How can a small helical protein grip a surface that mixes oily side chains with charged groups and exposed backbone? Covering nonpolar atoms is generally favorable, but each polar group stripped of water needs a new partner. That is the problem posed by our site on a bacterial DUF2442 domain-containing protein.

The target sequence is: MFTPVKVVALDNYRLWIEYADGVKGEVDLTYLVGKGVFSLWNDYSVFEKVYIGEGGEIIWNDRVDLCPDALYLKITGKRPDEVFPTLYKGKMYA

The starting minibinder, 85 residues long, is: PPTIEERLEEARLLGEISHREARALKRAARFVEEGEPLSRAEKERILRVASDYLGRPPPPSPEAVSDEEVREMILEVLREIGIIR

Predicted structure:
Amino acid sequence: MFTPVKVVALDNYRLWIEYADGVKGEVDLTYLVGKGVFSLWNDYSVFEKVYIGEGGEIIWNDRVDLCPDALYLKITGKRPDEVFPTLYKGKMYA
Amino acid sequence: PPTIEERLEEARLLGEISHREARALKRAARFVEEGEPLSRAEKERILRVASDYLGRPPPPSPEAVSDEEVREMILEVLREIGIIR
């Protein structure tokens, strides 16, 4: 798990995030807006109140969260299977 | 092929679903794929996630929905988010 150390809500559903290893950048979260629990972001003040949870989760308003590794992967351009090789334990893939 | 649970883990790591939703849906996948019975609390959490994705009011209680109805709702959610066809 990659450890976030700073998170800031920007305009237009963008998030600035920094990790303990020095990785940092912006993530565009517009693709989630209105989907499932992310419909709570329709009130932008909910999006603005983002913080880092005790377990490193990225949390909005105690009700919406994202995996911090997901944001790390987006910033670095890596795929989940490149970083987590056991993702598909029953994997028959060559 | 990847299991529903593995596809949900990938979706979580791609940031396509919330971390909390992914947990509820991975539990739902074991119910659908393996028949592992749901506790009342598990059913309630799954029904809330389904309500969010399907745009339906949540049922008044878990008892108002049969396990067969819960199964169909789970499959509908999994199709909506693109985990299954």

Every structure here, and every gain, loss or tie, is a computational estimate rather than a measurement. Each step is compared with the parent sequence, the best design up to that point. Target residues are always labelled as such; all others are the binder's.

Is the L14→R + H19→S variant worth pursuing for binding? Not for predicted binding, which is about the same, so the parent sequence stays. In helix 1, R14 preserves leucine's contact with target P80 and its backbone hydrogen bond to target K74. In helix 2, S19 keeps part of histidine's backbone bonding to target D65 but loses target L66. Either mutation could be masking the other.

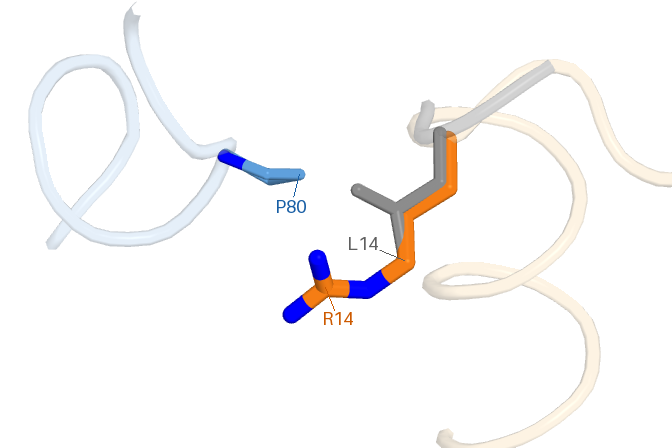
L14→R beside target P80, with the old side chain gray, the new one orange and the target blue. Dashes in these pictures mark polar contacts in a single prediction; the text follows the consensus of the predictions, so the two can differ.

Is the effect of Y53→W on predicted affinity positive, negative, or null? Positive, and W53 is carried forward. Tyrosine in helix 3 rests against target G36, while tryptophan reaches target K35 as well. Glycine leaves the backbone of this target loop accessible, and the broader ring probably covers it better.

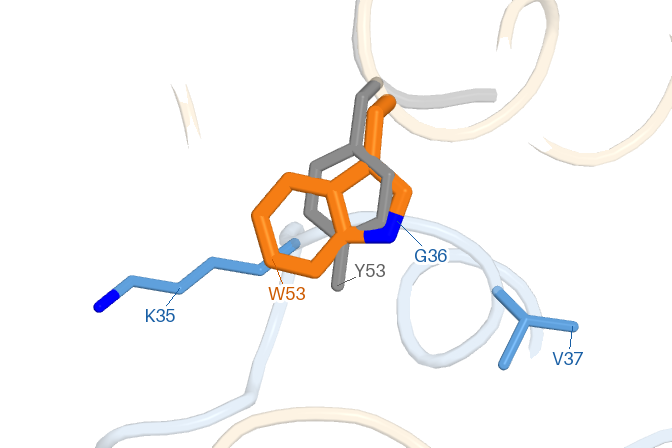
Y53→W with target K35, G36 and V37.

In the computational model, does S39→Y tighten or loosen the complex? Neither; the modelled complex is about as tight, and the mutation is left behind. This loop position has no lasting contact with the target as serine or tyrosine, so the added ring has no evident partner there.

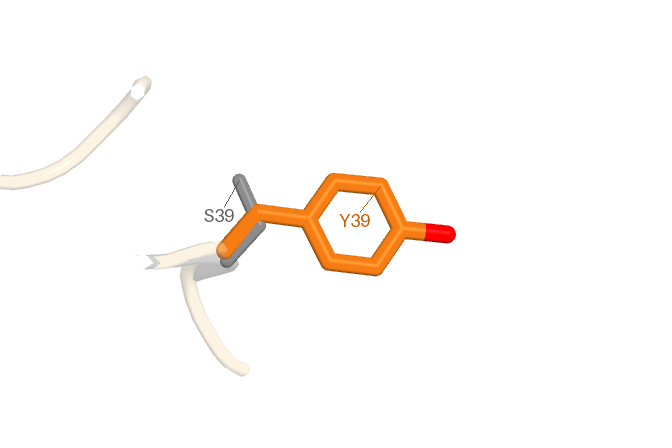
S39→Y, with no target residue near enough to draw.

What is the impact of L13→H + G15→I on binding strength? Predicted strength falls sharply, and the binder can no longer be placed reliably. In the parent sequence, L13 in helix 1 lies against target P80 and F84, and the backbone of loop residue G15 hydrogen-bonds to target Y31. A polar histidine may suit that oily patch poorly, or isoleucine may crowd the turn.

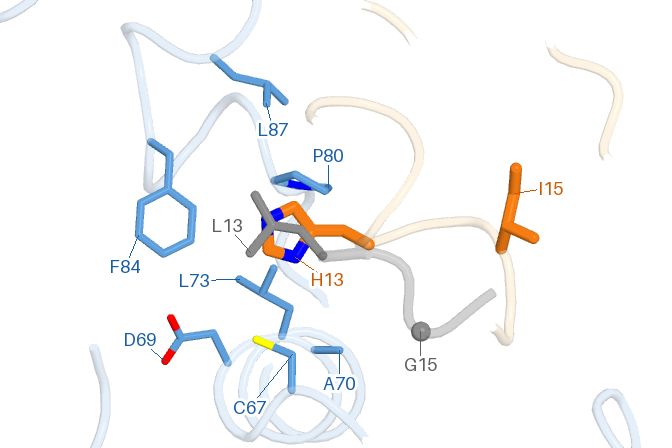
L13→H + G15→I laid onto the earlier design's pose, near target A70, L73, P80 and F84.

Is E16→F + D52→G worth pursuing? No, it is predicted to bind far worse. Loop residue F16 settles against target Y31, which glutamate only grazed, but G52 in helix 3 gives up nearly all of aspartate's contact with target G36 and V37. Helix 1 also loses contacts with target L87 and Y88. Glycine may both uncover the target loop and destabilize its own helix, though F16 could share the blame.

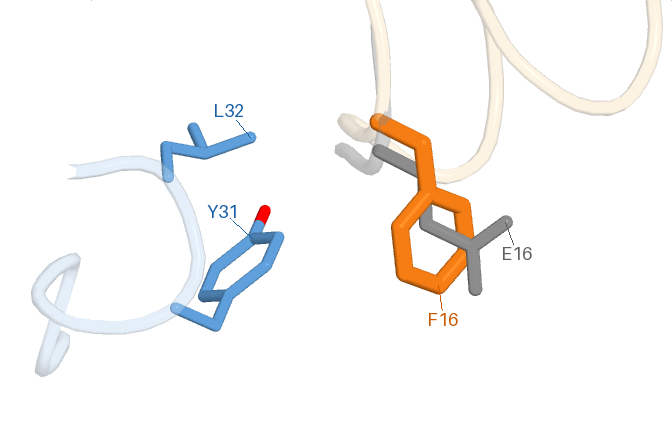
E16→F with target Y31 and L32.

Is the computed effect of E6→S + S18→T on affinity positive, negative, or null? Negative. In helix 1, E6 touches target Y88 and hydrogen-bonds to the backbone of target G90, whereas the shorter serine merely brushes target L87. In the loop, T18 adds target V64 to serine's contacts with target F38 and D65, yet nearby E21 loses its hold on target V37. The losses apparently outweigh the new contact.

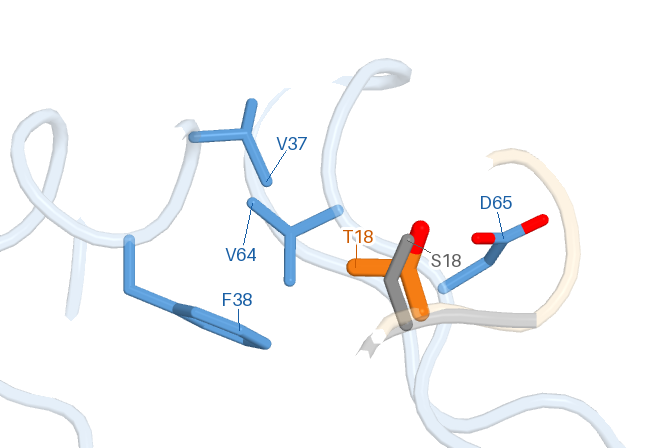
S18→T with target V37, F38, V64 and D65.

Does H19→S + P60→E tighten or loosen the modelled complex? It tightens it in the model, and both mutations join the parent sequence. S19 retains the backbone hydrogen bond to target D65 and adds one through its hydroxyl, a good partner for a carboxylate. Loop position 60 has no steady target contact before or after. The new bond is a tempting explanation, but neither mutation is tested alone.

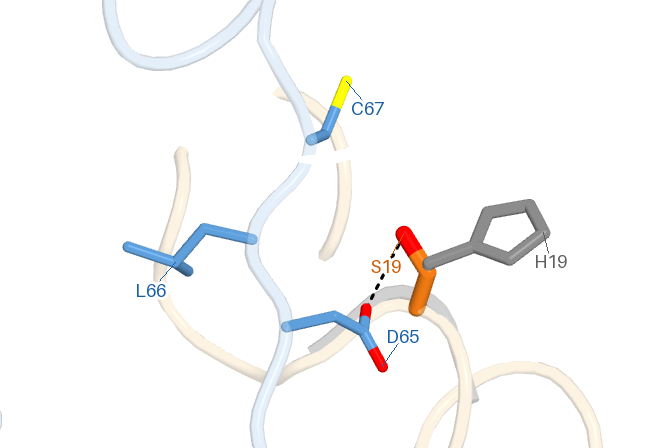
H19→S with target D65, L66 and C67.

What does S18→Y + R20→F do to binding strength? Predicted strength drops greatly, leaving no trustworthy bound arrangement. S18 had fitted against target F38 and D65, while R20 in helix 2 formed a salt bridge with target D65 and a hydrogen bond to the backbone of target D62. A phenyl ring can supply neither of those bonds, and tyrosine may be too bulky for serine's place.

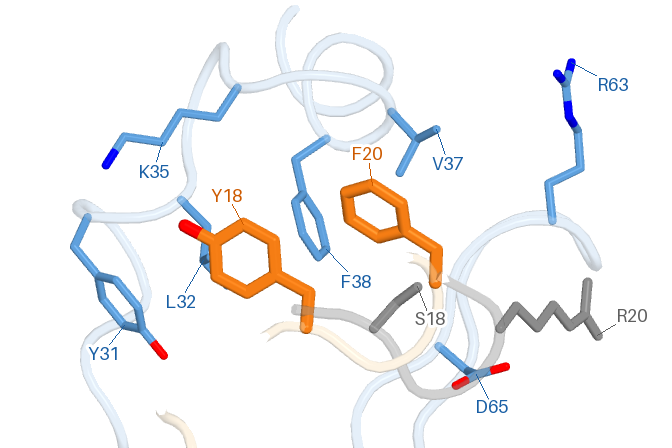
S18→Y + R20→F near target Y31, V37, F38, R63 and D65.

Is the A64→S variant worth pursuing? Not for binding, which is predicted to be essentially unchanged, so A64 stays. Neither side chain at this loop position engages the target. R20 loses its backbone hydrogen bond to target D65, with no apparent cost.

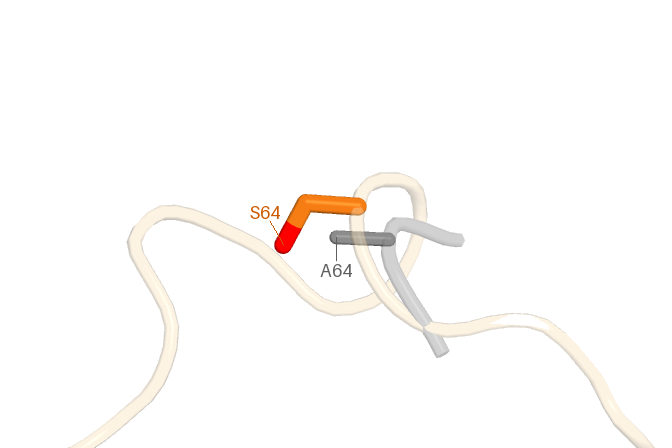
A64→S, with no target residue within drawing range.

Is the effect of L14→I + E21→T on expected affinity positive, negative, or null? Strongly negative, and the binder's placement becomes uncertain. L14 had touched target P80, while E21 in helix 2 lay against target V37 and hydrogen-bonded to its backbone. Both replacements branch close to the main chain, which helices tend to disfavor, and threonine may lack the reach for that bond.

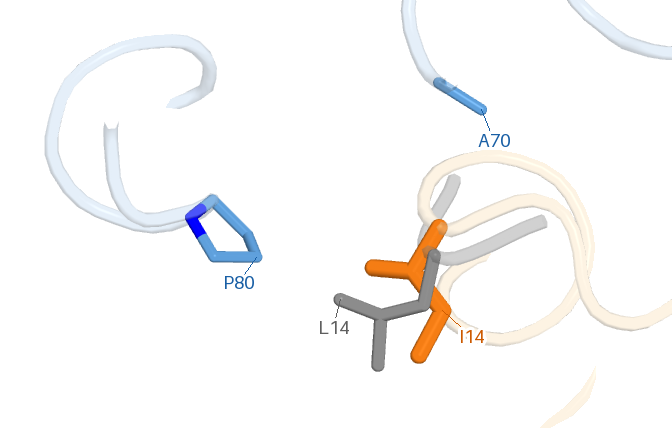
L14→I with target A70 and P80.

In the model, does E9→A + L14→R tighten or loosen the complex? It loosens the modelled complex. In helix 1, A9 skims target L87, where E9 had no steady contact. R14 keeps target P80 and gains a backbone hydrogen bond to target K74, and contacts with target L87 and Y88 return elsewhere. These gains do not explain the decline. Perhaps a positive charge near target K74 carries a cost, one that S19 offset in the first step.

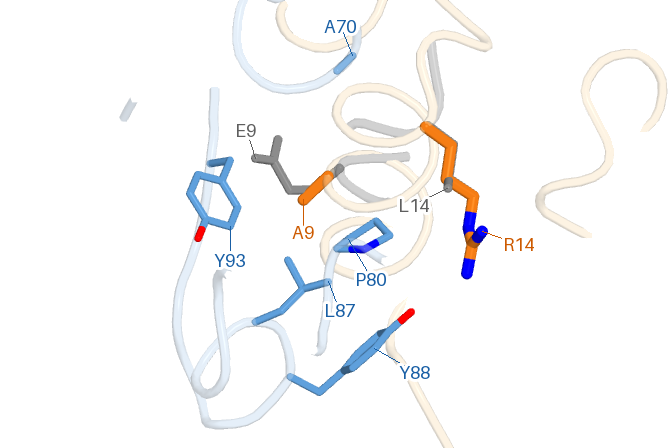
E9→A + L14→R near target A70, P80, L87 and Y88.

How does E9→R + G15→S affect binding strength? Predicted strength decreases steeply, and no dependable complex emerges. E9 had no stable target contact to lose, although arginine reverses its charge; G15 had its backbone bond to target Y31. Both variants that replace G15 fare badly, suggesting that this turn needs glycine's smallness or flexibility, but each carries another mutation.

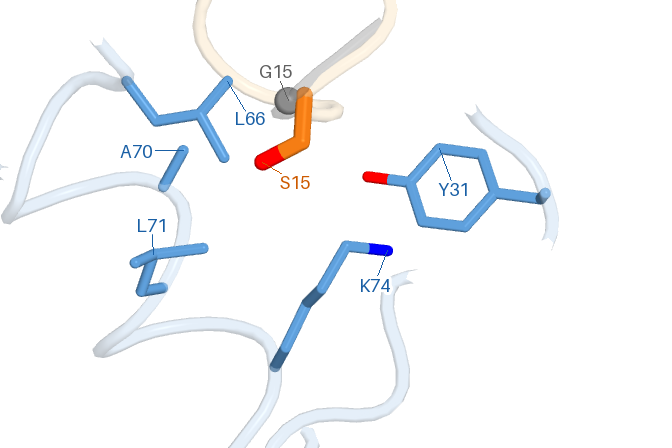
G15→S with target Y31, L66, A70, L71 and K74.

Is E9→A + R48→E worth pursuing? Not for predicted binding, which holds about level, so neither mutation is kept. A9 again just reaches target L87. In helix 3, E48 forms a salt bridge with target R63, where R48 had no steady partner. Exposed ion pairs often yield little because water already satisfies both charges, which may be the case here.

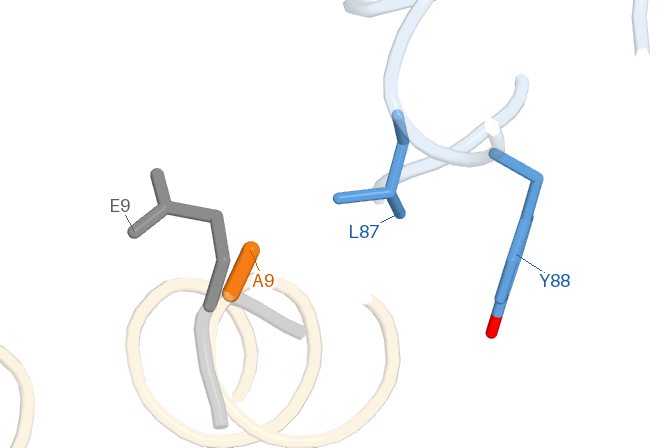
E9→A with target L87 and Y88.

Is the predicted effect of S19→P + I81→R on affinity positive, negative, or null? Negative, by a wide margin. P19 presses against target D65, L66 and C67 but forfeits serine's hydrogen bonds to target D65. Position 81, in helix 4, stays off the interface. Proline lacks both a backbone NH and a hydroxyl, a plausible cause, although R81 might also disturb the binder's fold.

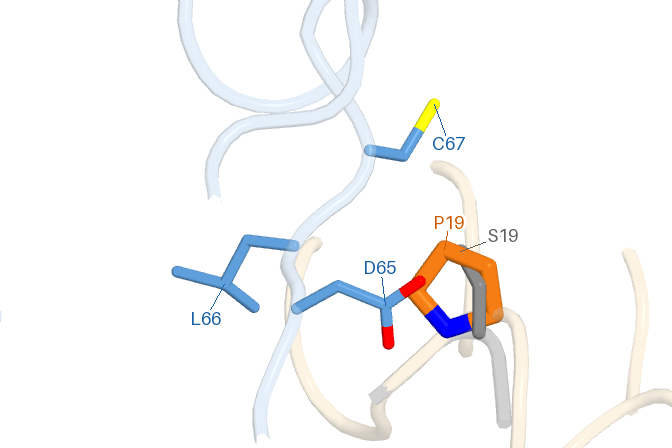
S19→P with target D65, L66 and C67.

Does R20→N + W53→Y tighten or loosen the computed complex? It is predicted to loosen it greatly. N20 keeps only the backbone hydrogen bond to target D65, losing the salt bridge and the bond to target D62. Y53 retains target G36 but lets go of target K35, undoing an earlier gain. A new salt bridge from D52 to target R63 evidently cannot compensate.

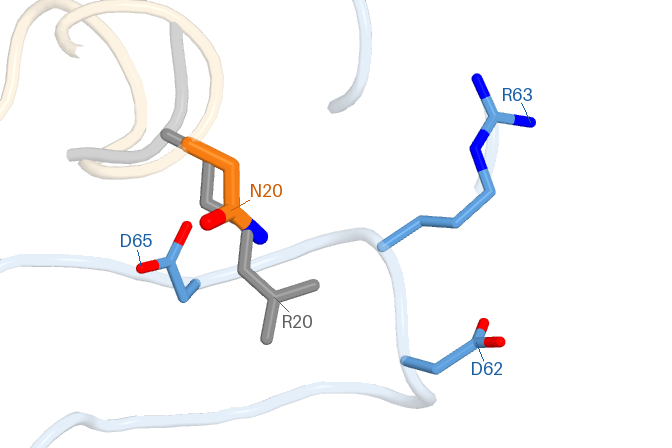
R20→N with target D62, R63 and D65.

What is the impact of L13→Y + R20→D on binding strength? A large predicted decrease. Y13 trades leucine's contact with target F84 for target C67 and D69, hydrogen-bonding to the latter. D20 loses arginine's whole network and hardly meets target R63 and D65. Placing a negative charge beside target D65 is a likely liability, though the shift at position 13 may contribute.

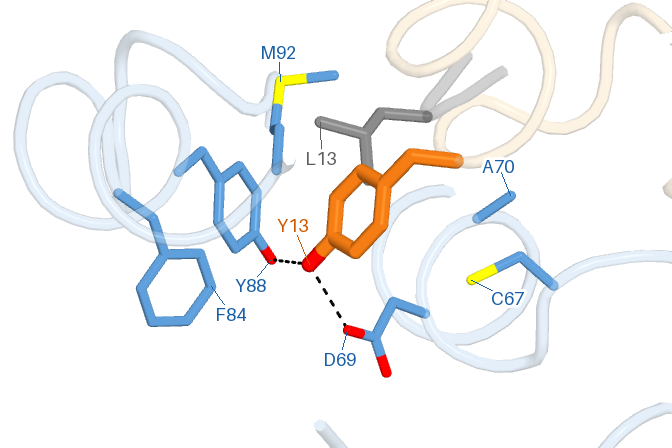
L13→Y near target C67, D69, A70 and F84.

Is the V32→I + S39→Y variant worth pursuing? Yes, it is predicted to bind better, and it becomes the parent sequence. Neither position 32 in helix 2 nor loop position 39 holds the target, before or after. Elsewhere, P2 and E6 regain target Y88, and E9 regains target L87. Those contacts also come and go in other steps, so they explain little. Since S39→Y alone was neutral in an earlier parent sequence, I32 or the combination may act through the binder's own packing.

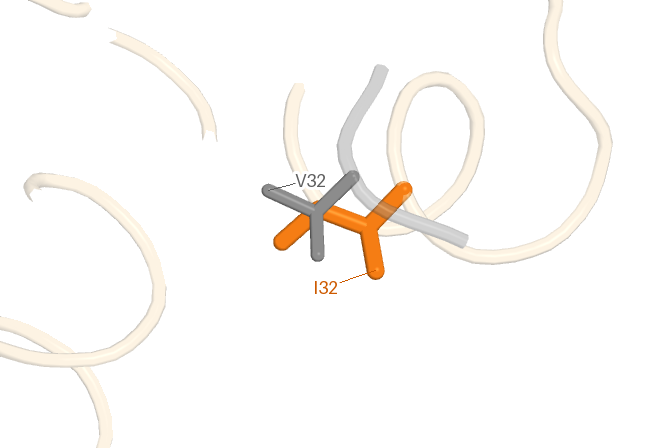
V32→I, with no target residue close enough to show.

Is the effect of D52→I on modelled affinity positive, negative, or null? Strongly negative, so D52 stays. Isoleucine still meets target G36 but loses target V37, a modest change in contacts for so large an effect. Together with the glycine variant, this single mutation suggests that a short polar side chain suits this spot beside the target loop.

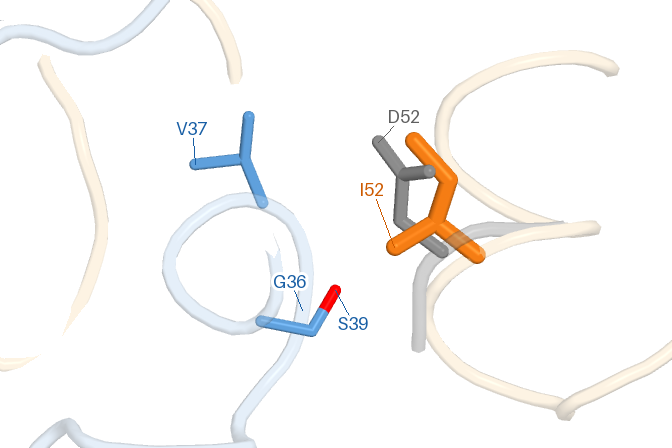
D52→I with target G36, V37 and S39.

The best design overall carries H19→S + V32→I + S39→Y + Y53→W + P60→E and is predicted to bind far better than the start, with a confidently modelled interface. Its sequence is: PPTIEERLEEARLLGEISSREARALKRAARFIEEGEPLYRAEKERILRVASDWLGRPPPESPEAVSDEEVREMILEVLREIGIIR

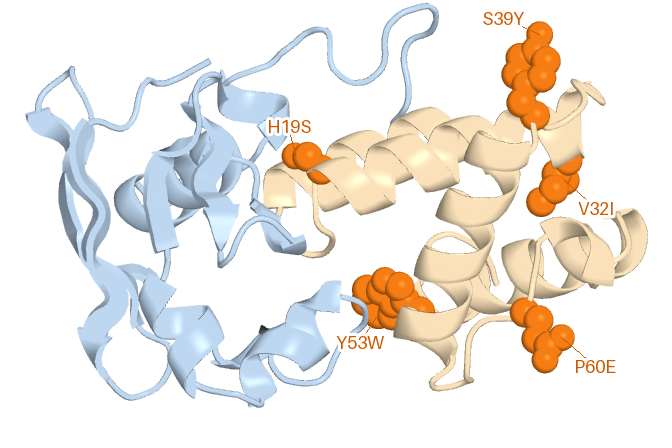
The whole final complex, with the target pale blue, the binder pale orange and the side chains that differ from the start as orange spheres.

So what does this target want from a binder? The predictions favor a polar anchor around target D65, with a small hydrogen-bond donor at position 19 and arginine at 20. Along target K35, G36 and V37, they favor the broad ring of W53 beside the short, acidic D52, the two preferences shown by single mutations, with E21 reaching the target backbone. They also favor leucines at 13 and 14 over the nonpolar patch of target P80 and F84, glycine at 15 by target Y31, and a small serine at 18, although this evidence comes from paired mutations. P2, E6, E9 and E10 complete the interface at target L87 and Y88.

The predictions argue against replacing R20 or G15, putting proline at 19, enlarging residue 18, or exchanging D52 for glycine or isoleucine. They give little reason to chase an extra contact or salt bridge for its own sake, especially at the expense of the existing hydrogen bonds to the target.